# Shaping a minibinder against a PQQ-dependent sugar dehydrogenase

The starting design is a 65-residue minibinder that lays its first strand along a strand of the target, a PQQ-dependent sugar dehydrogenase from Pseudomonadota. The rest of its sheet covers a largely hydrophobic patch, while its helix meets more polar loops. All structures here are computed, so every effect on binding is a prediction rather than a measurement.

Target sequence: MPADNPFVDNSNDIAAQFWSIGHRNVLGMAFDEKGRLWAHEMGPRGGDEFNLIEKGHNYGWPIVSNGRNYTGTDIPDHETRPEFTPPKISWTPVISPSSMSIYNAGKYNDFPAWQGNALISGLSSKALIVVDFDENSRATERYRYDMGERIRSVLNVDGQVWVLEDGNASRLLQLIPQ

Starting binder: QFRARELPYKVRFELIPIDGRYLLLAFAEDEDGNEYLVHPQLIDPDDLDEYAGPYYKNVSNYKRV

This is the structural model for those sequences.
Amino acid sequence: MPADNPFVDNSNDIAAQFWSIGHRNVLGMAFDEKGRLWAHEMGPRGGDEFNLIEKGHNYGWPIVSNGRNYTGTDIPDHETRPEFTPPKISWTPVISPSSMSIYNAGKYNDFPAWQGNALISGLSSKALIVVDFDENSRATERYRYDMGERIRSVLNVDGQVWVLEDGNASRLLQLIPQ
Amino acid sequence: QFRARELPYKVRFELIPIDGRYLLLAFAEDEDGNEYLVHPQLIDPDDLDEYAGPYYKNVSNYKRV
Repeated sequence: MPADNPFVDNSNDIAAQFWSIGHRNVLGMAFDEKGRLWAHEMGPRGGDEFNLIEKGHNYGWPIVSNGRNYTGTDIPDHETRPEFTPPKISWTPVISPSSMSIYNAGKYNDFPAWQGNALISGLSSKALIVVDFDENSRATERYRYDMGERIRSVLNVDGQVWVLEDGNASRLLQLIPQ
Repeated sequence: QFRARELPYKVRFELIPIDGRYLLLAFAEDEDGNEYLVHPQLIDPDDLDEYAGPYYKNVSNYKRV
């Protein structure tokens, strides 16, 4: 890809599926600053997950989920089967995660408070979600910004943050700190 | 703590059936006509309504889930 291409995608859900099993619908993944691989995946009704991806782990789909089937019937929760690796964050109600980028300063440092955080675009949640990591592989939702529209993608463009809206009148937007 | 500024790109989506799933492609076209692939996504048919919606008017099998 050209060096000036702002759309270099750092998500690779295929690698997550090859390295581990039991995933439902992995849509975004990224390495954090410590080299740990994180992925989000969509649950059916509820139970969207944020997982630390570890070699050889089984994350339990379709046997366990903290969500429900689209028909409304129950799926056994993760806690009922501790042999499966539980998510570090489970979202009910769903956020419908679509894309993820780890924020790092580059030529720009528009959001220094987000350094090392995961930026996650939410479709049904119409949000930009900011997730923090610690040295013990814990993940915490720190912020959720109402974007007013479904957000398909979030990109770290040399320390600027760009988002792609989803929908009929999709726009590519730069977020400008204030 | 931020505002949004629209960038000068035209966006279009394509949905391509592949191996029983769907590949959603988003393209951004700059003012010079260069086109960039923004974000490819593989979508399971069960999730198609949530992830794809009305962007696939020309893909008849999208409506069959």

Each design is compared with the incumbent, the best design so far. Mutations always belong to the binder.

## The edge strand and the binder's sheet

What does E6->P do in the first strand, where the glutamate rests against target R171 and L173? The design is inferior by the score. Proline keeps only the L173 contact, and binder R5 and L7 lose some packing, perhaps because the ring distorts the strand.

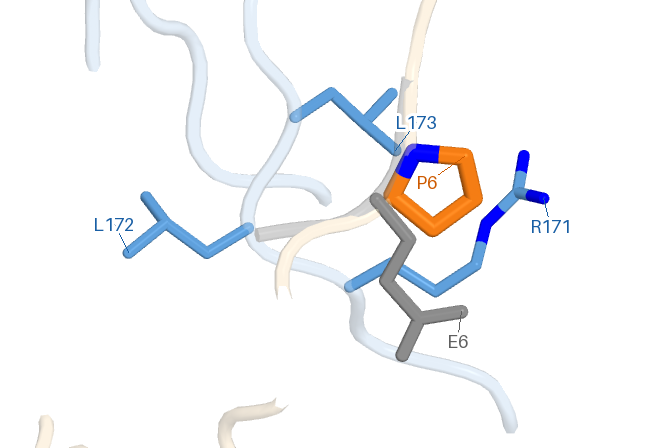
E6->P beside target R171 and L173, with the old side chain gray, the new one orange and target residues blue. In every panel, a dashed line is a polar contact in that particular model; a bond that most other predictions lack is treated as absent in the text.

How does Y9->I fare in the following loop, where tyrosine touches target F7, W162 and L172? The modelled interaction gets much weaker. Isoleucine reaches only L172, suggesting that a broad ring is needed to span this aromatic patch.

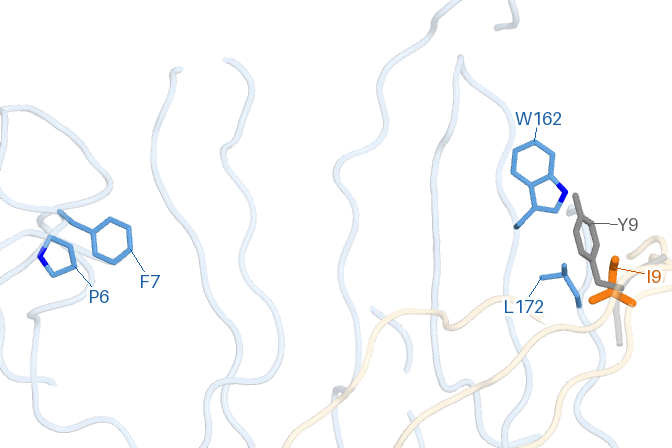
Y9->I with target F7, W162 and L172.

What about V11->P with N58->Q? The valine, in the second strand, lies on target L164, while the helix asparagine has no lasting contact. The calculation favors the pair, which becomes the incumbent. Proline touches target S170 and R171 as well as L164, and Q58 stays out of contact. The wider packing is a plausible cause, though neither mutation is tested alone.

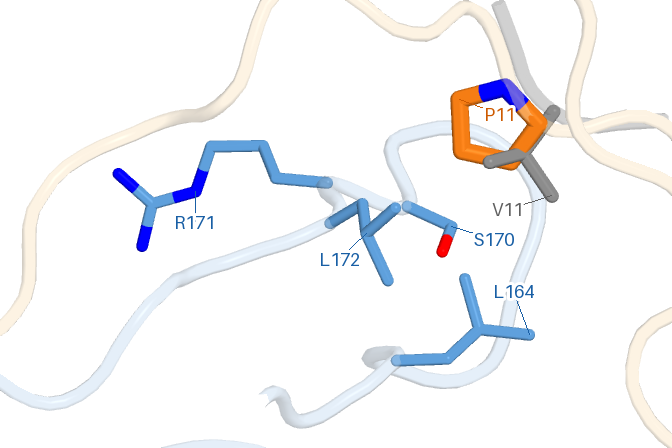
V11->P with target L164, S170 and R171.

What follows from L7->V, at a loop leucine nestled among target W162, L172, L173 and Q174? This design is far inferior by the score. Valine preserves the backbone hydrogen bond to L172 but misses Q174, and binder Y9 loses target W162. The shorter side chain probably underfills the site.

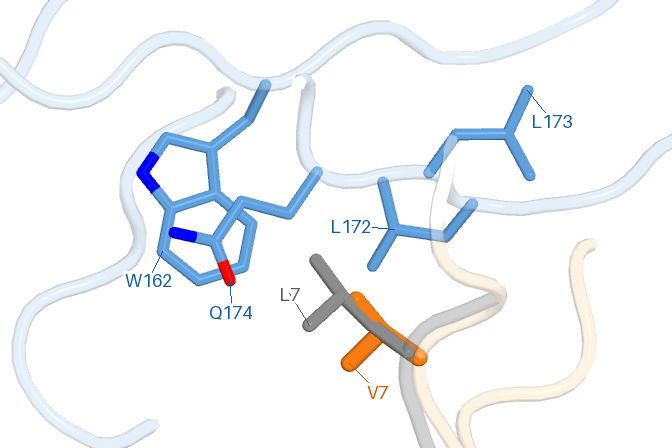
L7->V among target W162, L172, L173 and Q174.

How do P11->Y and V38->I work together, given that the proline touches target L164, S170 and R171, and the fourth-strand valine target L155 and L164? The calculation strongly disfavors them. Tyrosine loses R171, and isoleucine trades both leucines for target F7. Either larger residue could be upsetting the fit.

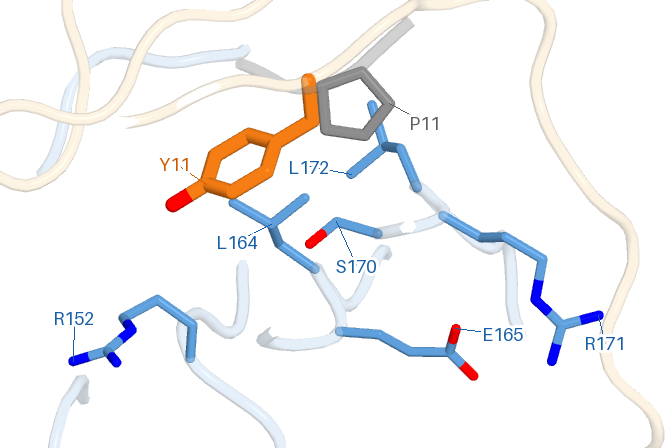
P11->Y near target L164, S170 and R171.

What happens with H39->K, where the fourth-strand histidine only grazes target S98 and S153? The modelled interaction weakens sharply. Lysine finds no steady partner, and binder L7 and Y9 shed contacts some distance away. The local contacts do not explain so large an effect.

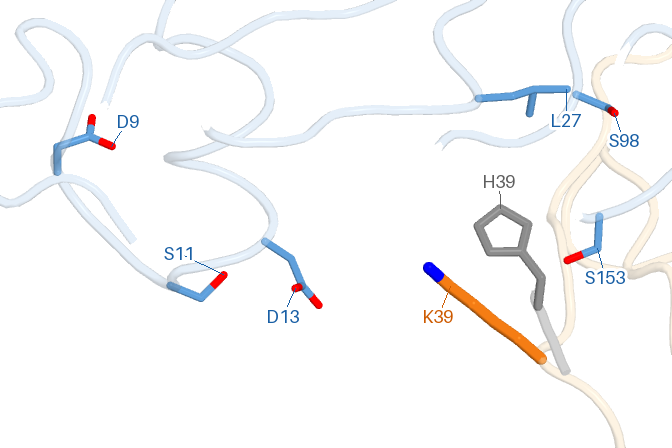
H39->K near target S98 and S153.

And P11->S, which puts a polar group where proline lies against target L164, S170 and R171? It is heavily disfavored by the calculation. Serine forms hydrogen bonds with target G167, A169 and S170, but the proline's packing disappears. Compact packing or backbone rigidity may matter more here than polar bonds.

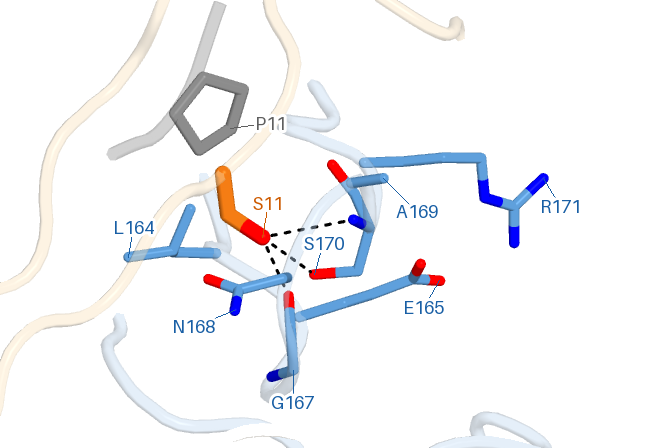
P11->S with target G167, A169 and S170.

Where does F13->E with A52->L lead? The second-strand phenylalanine covers target L164 and S170, and the helix alanine brushes target R152. By the score, the result is much inferior. Glutamate makes a salt bridge to R152 but sits near the like charge of target D166, while leucine makes only glancing contacts. Lost packing and repulsion may both contribute, although the two mutations are not separated.

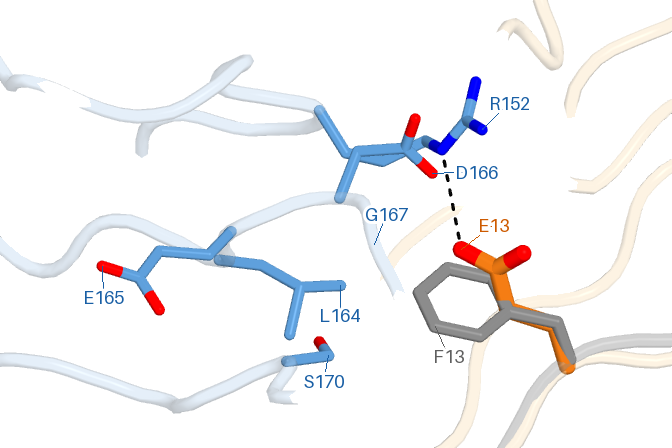
F13->E near target R152, L164 and D166.

What if F2->Y accompanies Y9->I? F2 sits among target F111, W114, Y145, M147 and L175, and Y9 in the incumbent touches target W162 and L172. The calculation strongly disfavors the combination and cannot place the binder with confidence. Since Y9->I is already costly alone, the effect of the added hydroxyl at position 2 remains unknown.

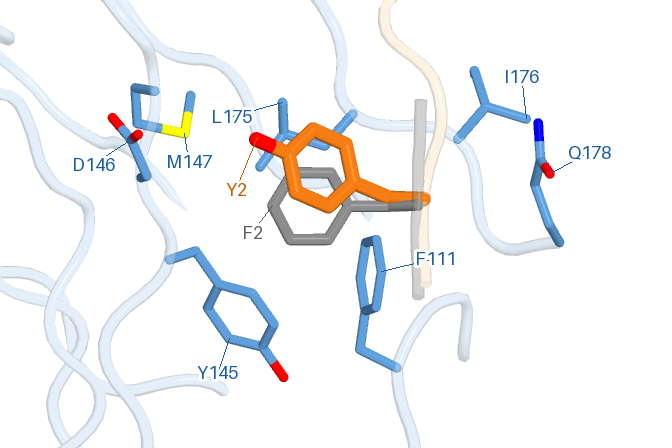
F2->Y with target F111, Y145, M147 and L175.

## The helix and the edge strand

What comes of D44->S with Y55->E? The loop aspartate skims target R24 and N25, while the helix tyrosine packs against and hydrogen-bonds to target D166 and G167. The modelled interaction becomes far weaker. Both replacements make only marginal contact. Swapping a ring for an acid near D166 is a likely cost, but the serine may share the blame.

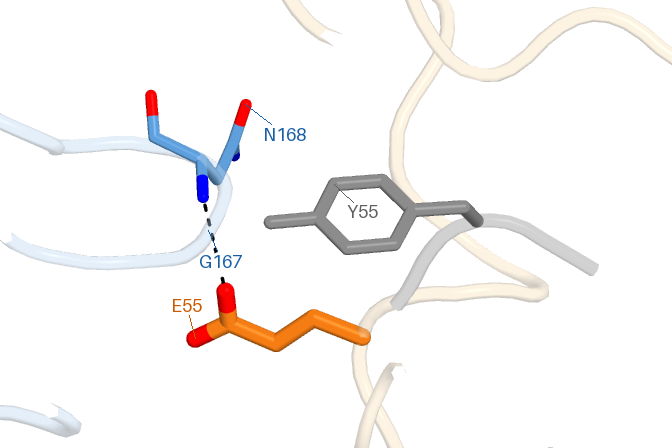
Y55->E near target G167 and N168, with the old binder laid onto the new pose.

How does Y9->L combine with E50->R? Y9 touches target W162 and L172, and the helix glutamate packs against target M42 and hydrogen-bonds to target S96, S124 and R150. The design proves far inferior by the score. Arginine loses S124 despite gaining a salt bridge to target D48 and hydrogen bonds to the backbone nearby. Leucine, like isoleucine, reaches only L172, which could account for some of the loss.

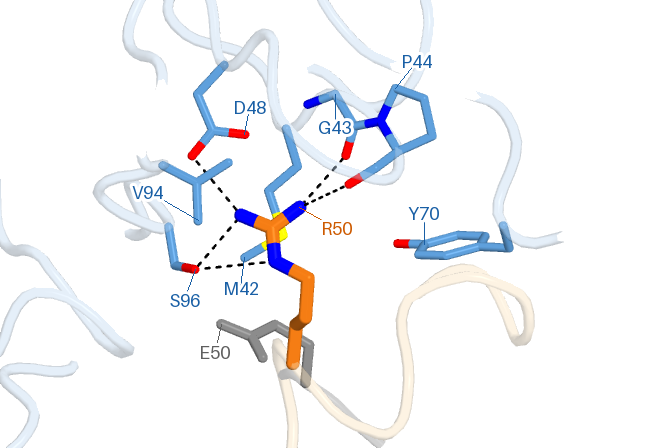
E50->R with target M42, D48 and S96.

What is the effect of L7->M with A52->R, where leucine meets target W162 and L172 through Q174, and alanine lightly touches target R152? The calculation disfavors it. Methionine retains all the leucine's partners, arginine finds none, and binder Y55 loses its hydrogen bond to target D166. A positive charge near R152 may be unwelcome, though either mutation could be responsible.

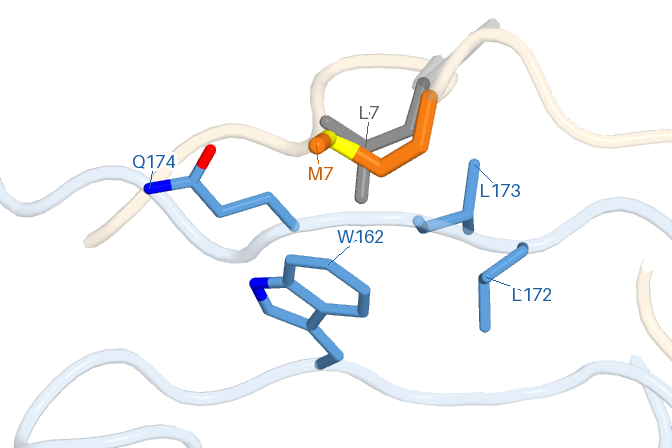
L7->M among target W162, L172, L173 and Q174.

What does Y51->F change? This helix tyrosine sits among target L27, M42, S96, P97, S98 and L123, and hydrogen-bonds to the P97 backbone. The modelled interaction is much weaker. Phenylalanine keeps most of the packing but loses S96 and P97, hydrogen bond included. The hydroxyl appears to anchor the ring by satisfying a backbone group within the pocket.

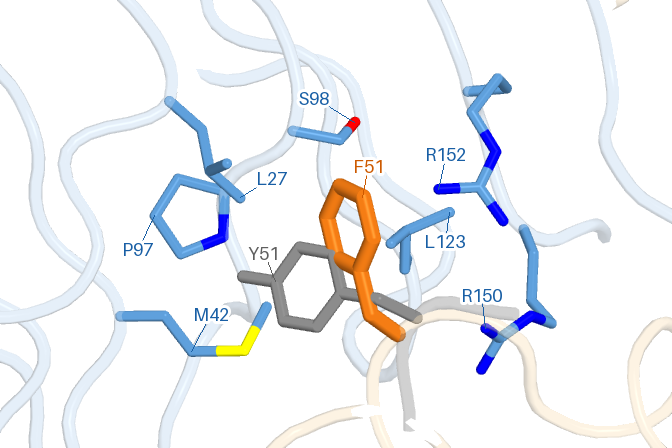
Y51->F with target L27, M42, P97 and L123.

How about A4->Q with Y55->H, where the first-strand alanine touches target L173 and the tyrosine engages target D166 and G167? The pair is inferior by the score. Glutamine keeps L173 and adds a hydrogen bond to target R171, while histidine holds G167 but loses D166. That loss may outweigh the gain, though the effects are not isolated.

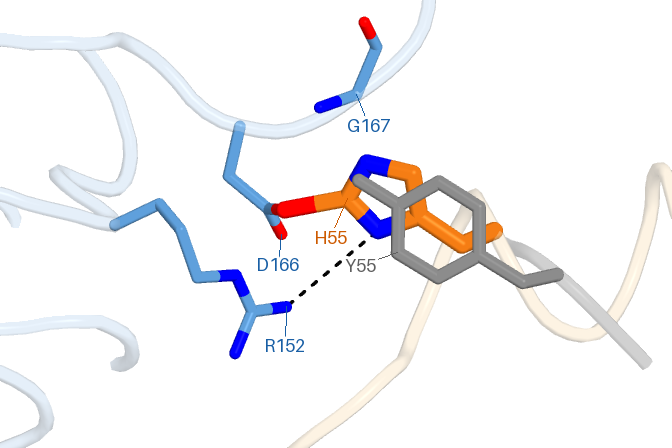
Y55->H near target D166 and G167.

What do R5->Y and A28->W produce? The first-strand arginine bonds to target Q174 through both backbone and side chain, and the third-strand alanine has no stable contact in the incumbent. The design is strongly disfavored by the calculation. Tyrosine keeps the backbone bond and touches target I176, but the side-chain bond is gone. Tryptophan reaches target L172 and may crowd binder L7 and Y9, which both lose contacts.

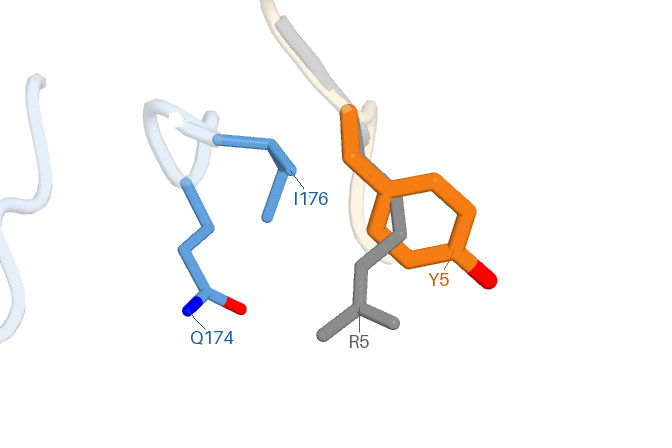
R5->Y with target Q174 and I176.

## The sheet's face and a loop

How does Q41->M perform in the fourth strand, where glutamine hydrogen-bonds to target S98 and R152? The modelled interaction gets stronger, and this design becomes the incumbent. Methionine gives up those bonds and packs against target L27 and S98. A flexible nonpolar chain plausibly suits the spot beside L27, and it costs less to remove from water than an amide.

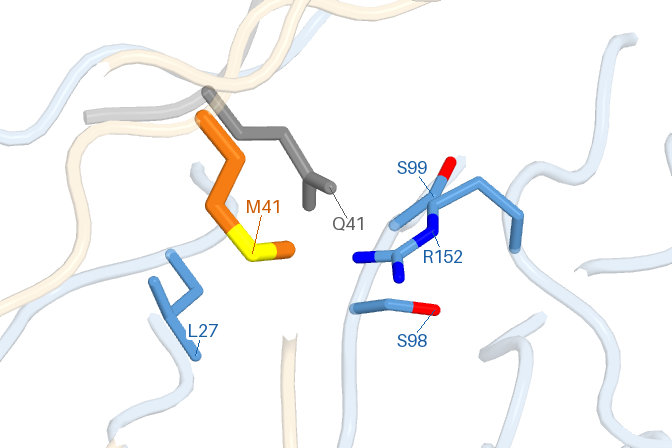
Q41->M with target L27, S98 and R152.

What results from F13->T, where the ring lies on target L164 and S170? The design is markedly inferior by the score. Threonine makes no lasting contact, and binder L7 and Y9 lose some packing. Consistent with the glutamate design, this position seems to need a large hydrophobic side chain.

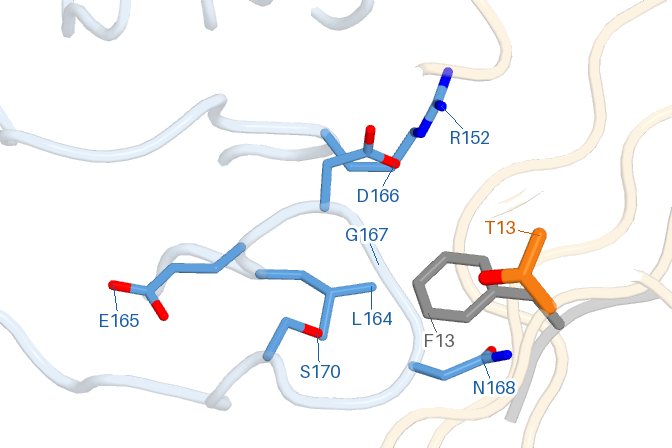
F13->T near target L164 and S170.

What about D19->G, at a loop aspartate with no steady target contact? The score is essentially unchanged, and the incumbent stays. Glycine makes no contact either, as expected away from the interface.

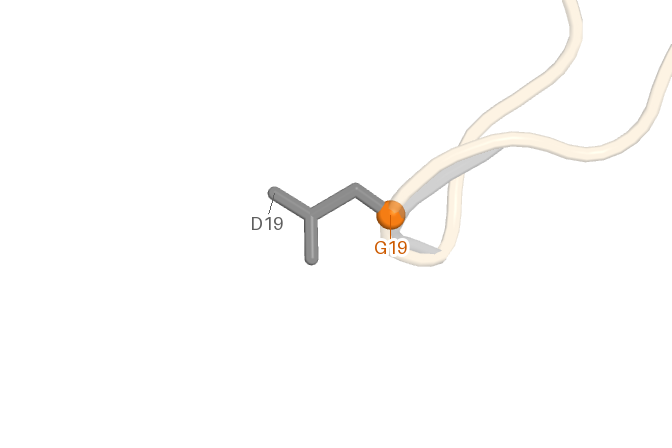
D19->G, with no target residue close enough to draw.

## What this target wants

The best design carries V11->P, Q41->M and N58->Q. It is superior to the start by the score, and its interface is predicted with confidence.

Final binder: QFRARELPYKPRFELIPIDGRYLLLAFAEDEDGNEYLVHPMLIDPDDLDEYAGPYYKQVSNYKRV

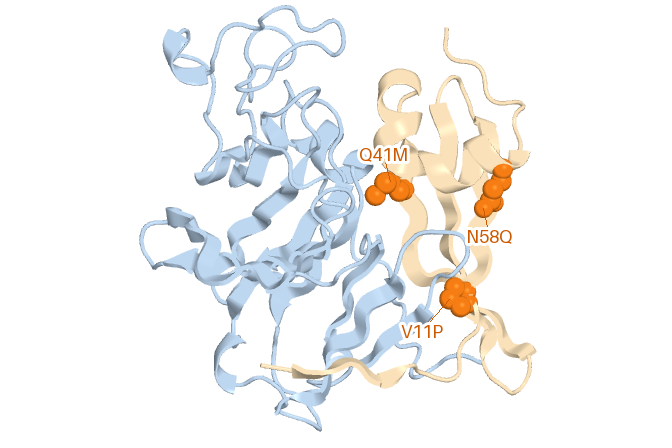
The final complex, with the target pale blue, the binder pale orange and the side chains that differ from the start as orange spheres.

The predictions favor a binder whose first strand pairs with target residues 172 to 178, with F2 in a hydrophobic pocket. They prefer a side chain with leucine's reach at binder position 7, aromatic rings at 9 and 13, compact proline at 11 and nonpolar methionine at 41. On the helix they favor Y51, whose hydroxyl reaches the target backbone. The favored designs also retain binder D47 against target R24, E50 against target S96, and Y55 against target D166, though none of these is changed alone.

The calculations argue against proline at position 6, lysine at 39 and smaller side chains on the hydrophobic patch. Above all, they caution against trading away packing for new hydrogen bonds or salt bridges.